Side-chain substitutions in a nanobody against a Rhizobium DUF6894 protein

The target was a DUF6894 domain-containing protein from Rhizobium, possibly a single domain of it, with this sequence: MSLYYFHVVGQKSKIEDLEGTDCADLGAATAEAIANARDLMAHAIRQGRDRSSRSIEVRDADGTIVLTVPFRQAISEAE

The starting nanobody, numbered sequentially rather than by an antibody scheme, was: DVQLVESGGGLVQPGGSLRLSCAASESIRSIDVMAWYRQGPGEQRELVAVILGEGNTAYADSVKGRFTISRDNAKNMVYLLMSNLRPEDTAVYYCNRLYSEPWGQGTQVTVSS

Predicted starting complex, target first:
Amino acid sequence: MSLYYFHVVGQKSKIEDLEGTDCADLGAATAEAIANARDLMAHAIRQGRDRSSRSIEVRDADGTIVLTVPFRQAISEAE
Amino acid sequence: DVQLVESGGGLVQPGGSLRLSCAASESIRSIDVMAWYRQGPGEQRELVAVILGEGNTAYADSVKGRFTISRDNAKNMVYLLMSNLRPEDTAVYYCNRLYSEPWGQGTQVTVSS
């Protein structure tokens, strides 16, 4: 288990994750980031907003960026 | 339901390089998170690297700076370029979508002098 932080970053804002989440490995952290992005987009859509230009910035306990997940990457294009 | 075939493994000396390939039987979609895993002798399978559809990557600490994951969605291929190989990199390497089954046969990488 390792502690990861899931910050929400946009062009004009950053919402910091101060608590972090213990994840089994990098794969679990990646899945968590994708889930967070989807949840935030769904909430925004219910409010009539498009937040898909934001990203989840995943950092480890040392503060190193380990992955950036653009919100758009968490959803697929229609076929 | 995607079948994945890993290849490119072999025997190399410490400090050497290998490029692993993963061919998918069906289209790799832009939403699919692709990953390389490895399983050493007597060990559990561990995640090595992930790559998102737009190319964002992440690596396990043990391989960061030495391994590069890439993907070519048009060719349904995922790659792992391994550099500066060490004996502890010896393992069967597997490609898959993150948290997906089934697993392919893998490709053996052996780093030994």

Every structure and outcome below was predicted, and none came from a binding measurement.

In trial 1, changing Ala58 to Asp in the binder's CDR2 was computed to be strongly unfavorable. The alanine methyl group had rested against target Leu26, Val66 and Leu67, whereas the variant could not be placed reliably on the target. A carboxylate is costly to remove from water, and this hydrophobic patch probably offered little in return.

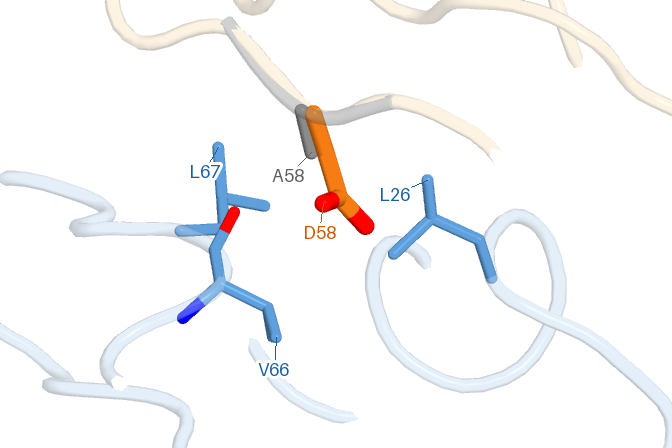
Binder Ala58 to Asp, overlaid on the earlier design's pose, with the old side chain gray, the new one orange, and target Leu26, Val66 and Leu67 blue. The close-ups each come from a single predicted structure, whose polar contacts are dashed; the text follows the consensus of the predictions, so the two can differ.

Trial 2 combined Gly55 to Thr with Ala58 to Asn, both in CDR2, and was far inferior by the score. Gly55 had made no lasting target contact, and the variant had no dependable binding mode. Asparagine may have been too large or polar for the patch at position 58, or threonine may have strained the loop; the two effects could not be separated.

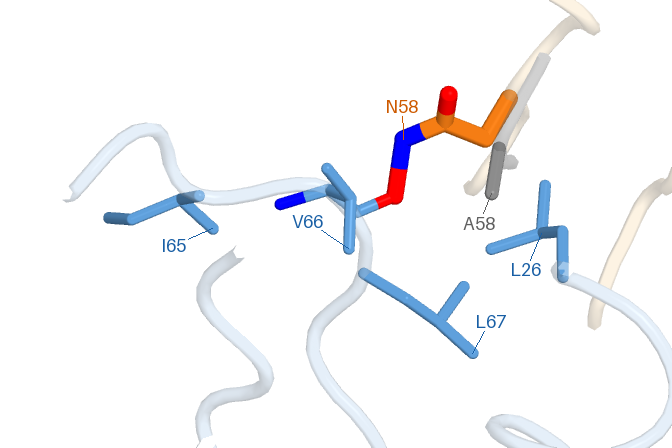
Binder Ala58 to Asn beside target Leu26, Ile65, Val66 and Leu67.

Trial 3, Thr57 to Ser in CDR2, was computed to be favorable. Both residues only grazed target Val66 and Leu67, so their own contacts did not explain the gain. Binder Val50, however, now met target Leu26, suggesting that losing the threonine methyl let the neighboring segment settle differently. The Ser57 variant became the parent sequence, the base for further substitutions.

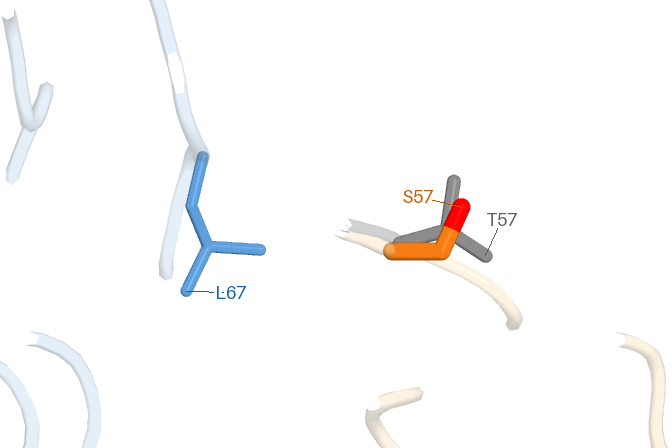
Binder Thr57 to Ser near target Leu67.

In trial 4, Tyr99 to Arg in CDR3 was computed to be neutral. Tyrosine had lain against Gly27, Ala28 and Ala31 on a target helix and hydrogen-bonded to the Ala28 backbone. Arginine kept only the Ala31 contact, which suggested that the tyrosine's other interactions were dispensable. The parent sequence retained Tyr99.

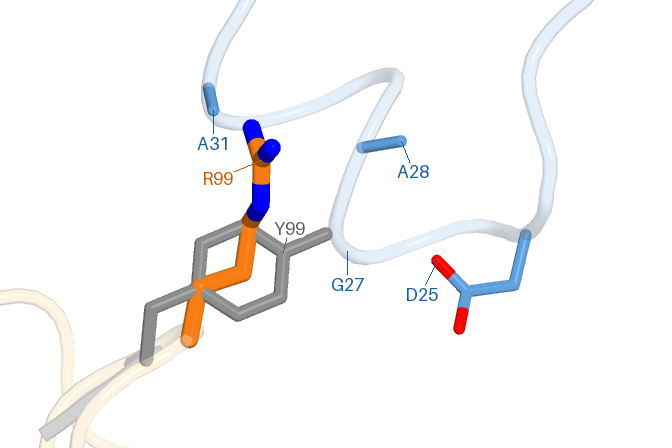
Binder Tyr99 to Arg with target Asp25, Gly27, Ala28 and Ala31.

Trial 5 paired Glu54 to Leu with Ala58 to Gly in CDR2, and the result was superior by the score. Glutamate had contacted only target Gln73. Leucine kept that contact and the backbone hydrogen bond to it, and also reached target Pro70 and Arg72. Glycine only brushed the hydrophobic patch that alanine had touched, while new packing included binder Val50 against target Leu67 and binder Asn56 against target Thr68. Broader nonpolar contact at 54 or a closer approach at 58 could have helped, but neither could be credited alone. Both substitutions joined Ser57 in the parent sequence.

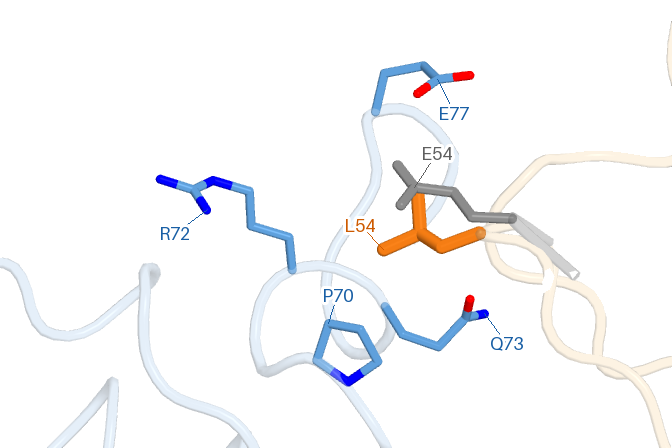
Binder Glu54 to Leu beside target Pro70, Arg72, Gln73 and Glu77.

Gly58 to Pro, in trial 6, was computed to be highly unfavorable. Glycine had sat lightly against target Leu26, Val66 and Leu67, but proline gave no trustworthy complex. Its ring adds bulk, restricts the backbone and removes an amide hydrogen, any of which might have spoiled the fit.

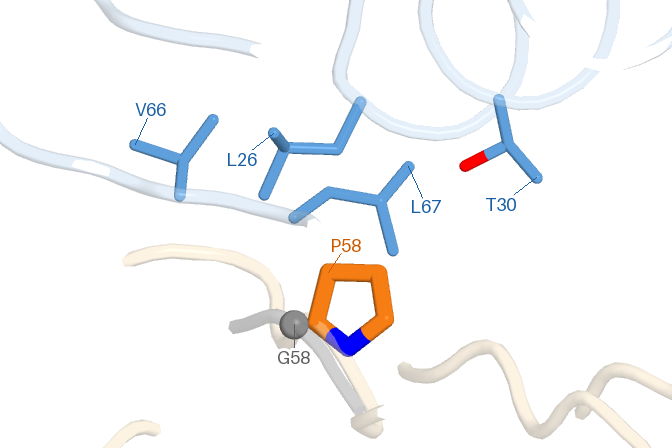
Binder Gly58 to Pro with target Leu26, Thr30, Val66 and Leu67.

Trial 7 changed Leu52 to Phe in CDR2 and was much inferior by the score. Leucine had nestled against target Val69 and Gln73, and with phenylalanine the binder's placement became uncertain. Hydrophobicity alone was apparently insufficient, perhaps because the larger, flat ring did not fit the space.

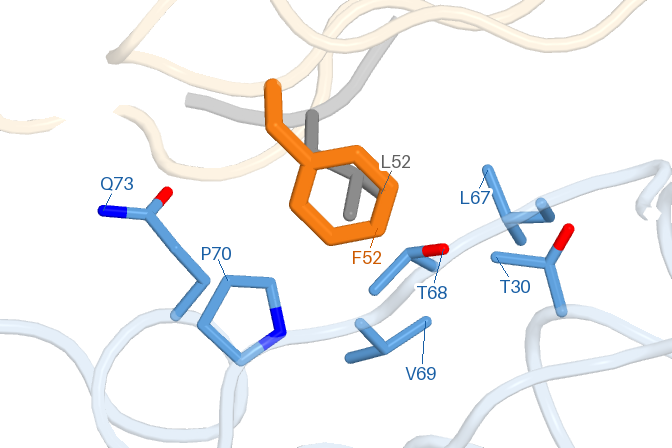
Binder Leu52 to Phe among target Thr30, Leu67, Val69, Pro70 and Gln73.

In trial 8, Leu52 to Arg together with Tyr99 to Leu was computed to be strongly unfavorable. In the parent, Leu52 had touched target Val69 and Gln73, and Tyr99 target Gly27 and Ala28; the variant's contacts could not be assigned reliably. A charge in the nonpolar site at 52 was the likelier cause, since position 99 had already tolerated a change, but neither substitution was tested alone.

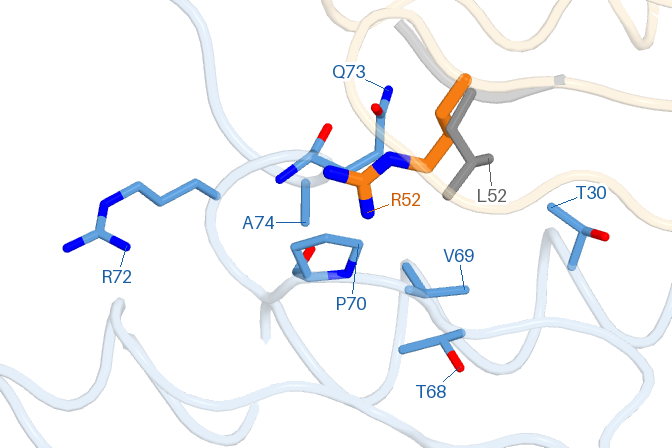
Binder Leu52 to Arg, overlaid on the earlier design's pose, near target Thr30, Val69, Pro70, Arg72 and Gln73.

Trial 9, Asp32 to Tyr in CDR1, was inferior by the score. Aspartate had scarcely reached target Gln73. Tyrosine leaned on target Ser76, and binder Asn56 gained a hydrogen bond to Gln73. However, binder Ile31 lost its packing with target Ile75 and Ser76, and binder Gly53 lost its backbone hydrogen bond to Gln73. The ring seemed to displace interactions worth more than those it brought.

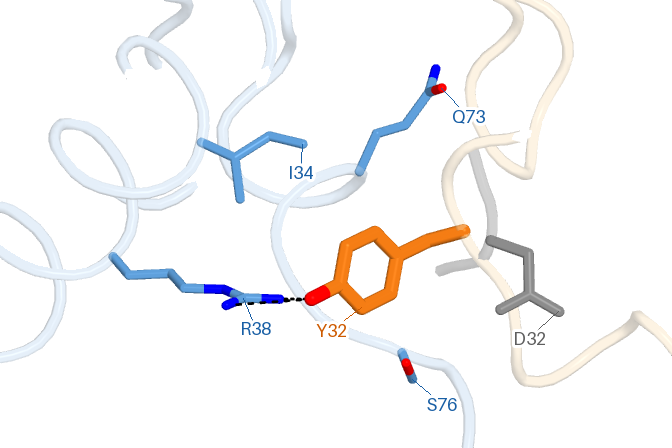
Binder Asp32 to Tyr with target Ile34, Arg38, Gln73 and Ser76.

For trial 10, Leu52 to Glu was computed to be very unfavorable. No credible arrangement replaced the one in which leucine met target Val69 and Gln73. Burying a carboxylate there was probably costly. Taken with the phenylalanine and arginine variants, this suggested that the site needed both leucine's shape and its nonpolar character.

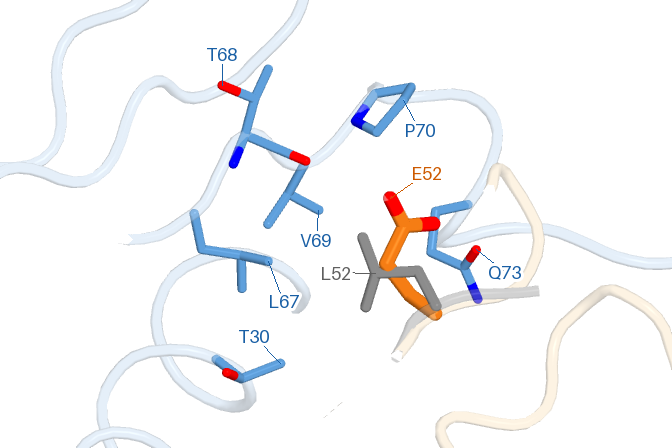
Binder Leu52 to Glu, overlaid on the earlier design's pose, near target Thr30, Leu67, Val69, Pro70 and Gln73.

Trial 11 changed Gly58 to Asn and was far inferior by the score. Where glycine had made only glancing contact, asparagine pressed against target Leu26 and Val66 and hydrogen-bonded to the Val66 backbone. Meanwhile, binder Val50 lost target Leu67 and binder Asn56 lost target Pro70. The larger residue may have propped CDR2 away from the target strand, at a cost the new hydrogen bond could not repay.

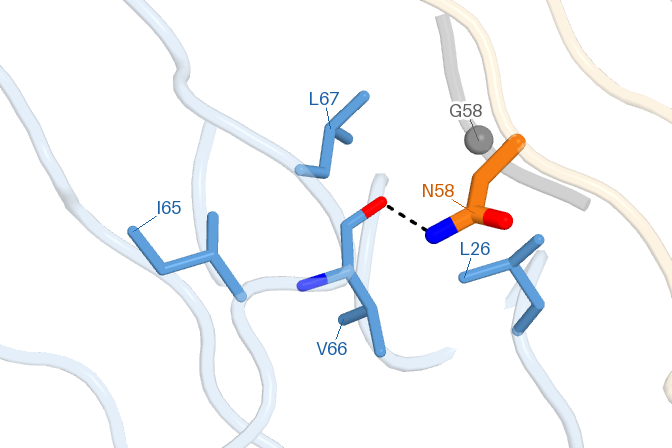
Binder Gly58 to Asn beside target Leu26, Ile65, Val66 and Leu67.

Tyr99 to Trp, in trial 12, was about level with the parent sequence by the score and was not kept. Tryptophan covered target Gly27 and Ala28 as tyrosine had, while the hydrogen bond moved from the backbone of Ala28 to that of Gly27. These small helix residues probably offered little extra surface to a larger ring.

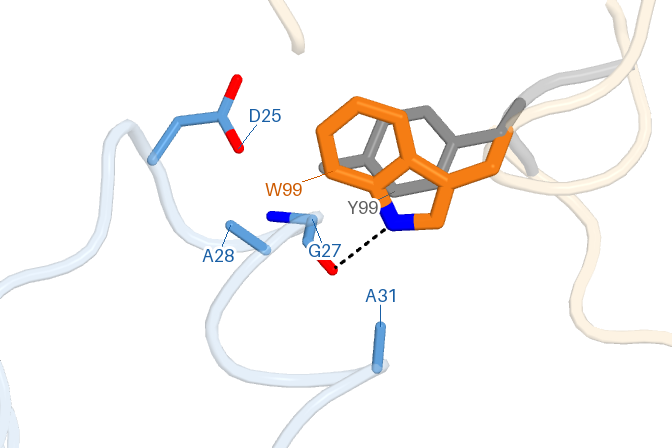
Binder Tyr99 to Trp with target Asp25, Gly27, Ala28 and Ala31.

In trial 13, Ser100 to Gly in CDR3 was computed to be favorable. Neither residue touched the target consistently, so direct contacts gave no explanation. Glycine permits backbone angles that are difficult for other residues and may have relaxed the short loop. Gly100 was carried into the parent sequence.

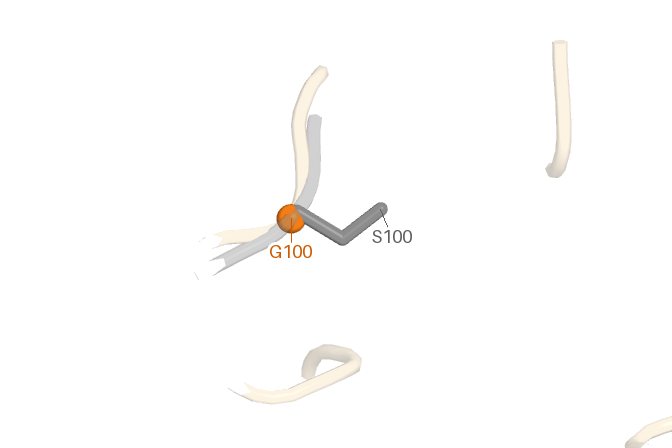
Binder Ser100 to Gly, with no target residue near enough to be drawn.

Trial 14, Leu54 to Asn, was computed to be neutral, and leucine stayed. Asparagine preserved the packing and backbone hydrogen bond with target Gln73 but gave up Pro70 and Arg72. Binder Asn56 also lost its packing with target Thr68 and Pro70, while binder Leu52 gained target Leu67. Leucine's wider reach thus appeared unnecessary, and the gain in trial 5 might have owed more to Gly58 or to removing the glutamate.

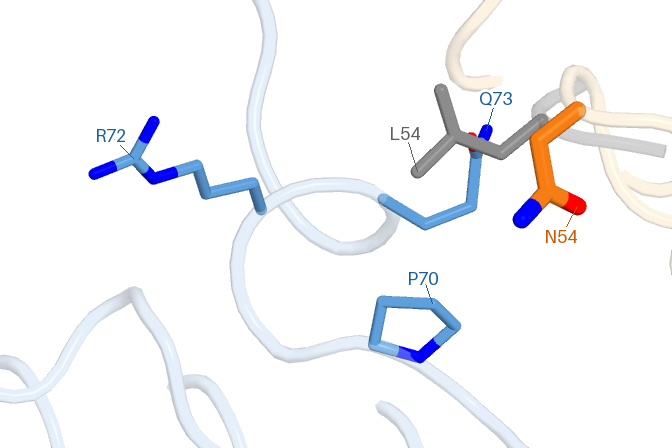
Binder Leu54 to Asn beside target Pro70, Arg72 and Gln73.

Trial 15 made the Tyr99 to Arg substitution in the updated parent sequence and was roughly equal to it by the score. Tyrosine's hydrogen bond to the target Ala28 backbone gave way to a faint contact with Ala31. Binder Leu47 and Leu98 picked up target Gly27 and Ala31, respectively, while binder Val33 lost target Thr30. These shifts seemed to balance, and Tyr99 remained.

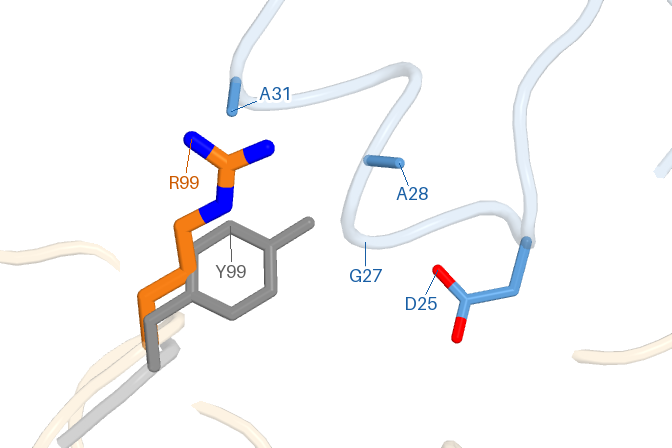
Binder Tyr99 to Arg near target Asp25, Gly27, Ala28 and Ala31.

In trial 16, Gly58 to Pro, now in the presence of Gly100, was computed to be strongly unfavorable. Proline lay against target Leu26 and Leu67, which glycine had only skimmed, but binder Val33, Val50 and Asn56 lost their packing with target Thr30, Leu26 and Pro70, respectively. As with asparagine, more contact at position 58 apparently came at the expense of the surrounding interface.

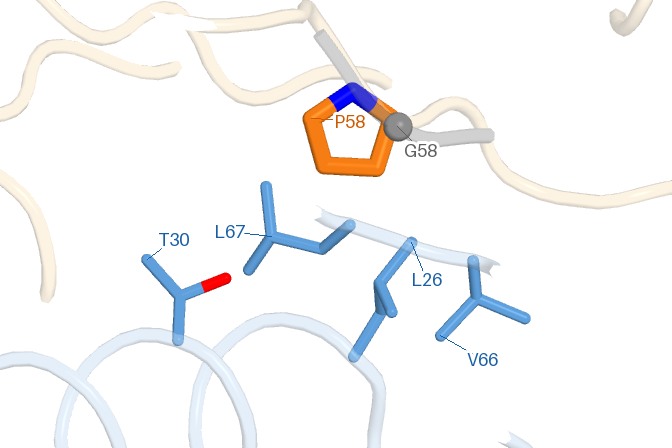
Binder Gly58 to Pro beside target Leu26, Thr30, Val66 and Leu67.

The best design overall came from trial 13 and carried Glu54 to Leu, Thr57 to Ser, Ala58 to Gly and Ser100 to Gly. It was far superior to the start by the score, and its interface was predicted with confidence. Its sequence was: DVQLVESGGGLVQPGGSLRLSCAASESIRSIDVMAWYRQGPGEQRELVAVILGLGNSGYADSVKGRFTISRDNAKNMVYLLMSNLRPEDTAVYYCNRLYGEPWGQGTQVTVSS

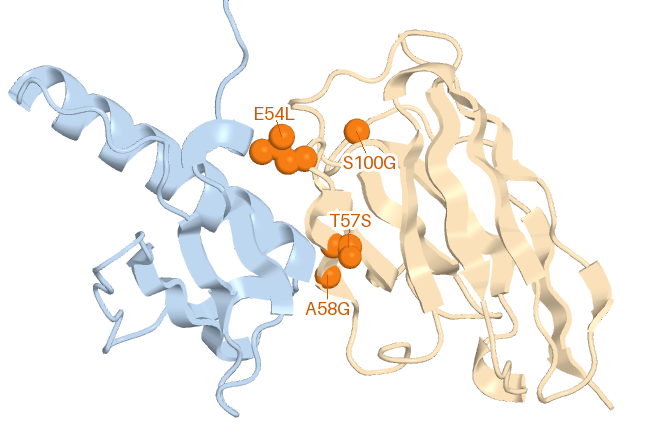
The whole final complex, with the target pale blue, the binder pale orange, and side chains that differ from the start as orange spheres.

The predictions favored a binder whose CDR2 fitted closely against the target strand from Val66 to Pro70 and the helical residues beside it. Aliphatic side chains carried much of the interface: binder Leu47 and Val50 on target Leu26, Val50 also on Leu67, and binder Leu52 on target Val69 and Gln73. Around them, binder Ile31 covered target Ile75 and Ser76, and binder Val33 and Leu98 met target Thr30. Backbone hydrogen bonds linked binder positions 30, 53 and 54 to target Gln73, and binder Asn56 bonded to the target Thr68 backbone. Binder Asp61 lay near target Asp60, a possible repulsion that went untested.

Among the residues tried, the predictions favored leucine at 52, a very small residue at 58, serine at 57 and glycine at 100. Position 54 accepted leucine or asparagine, and position 99 accepted tyrosine, tryptophan or arginine. They argued against aromatic or charged replacements at 52, against aspartate, asparagine or proline at 58, and against a bulky ring at 32, where a new contact came with the loss of established ones.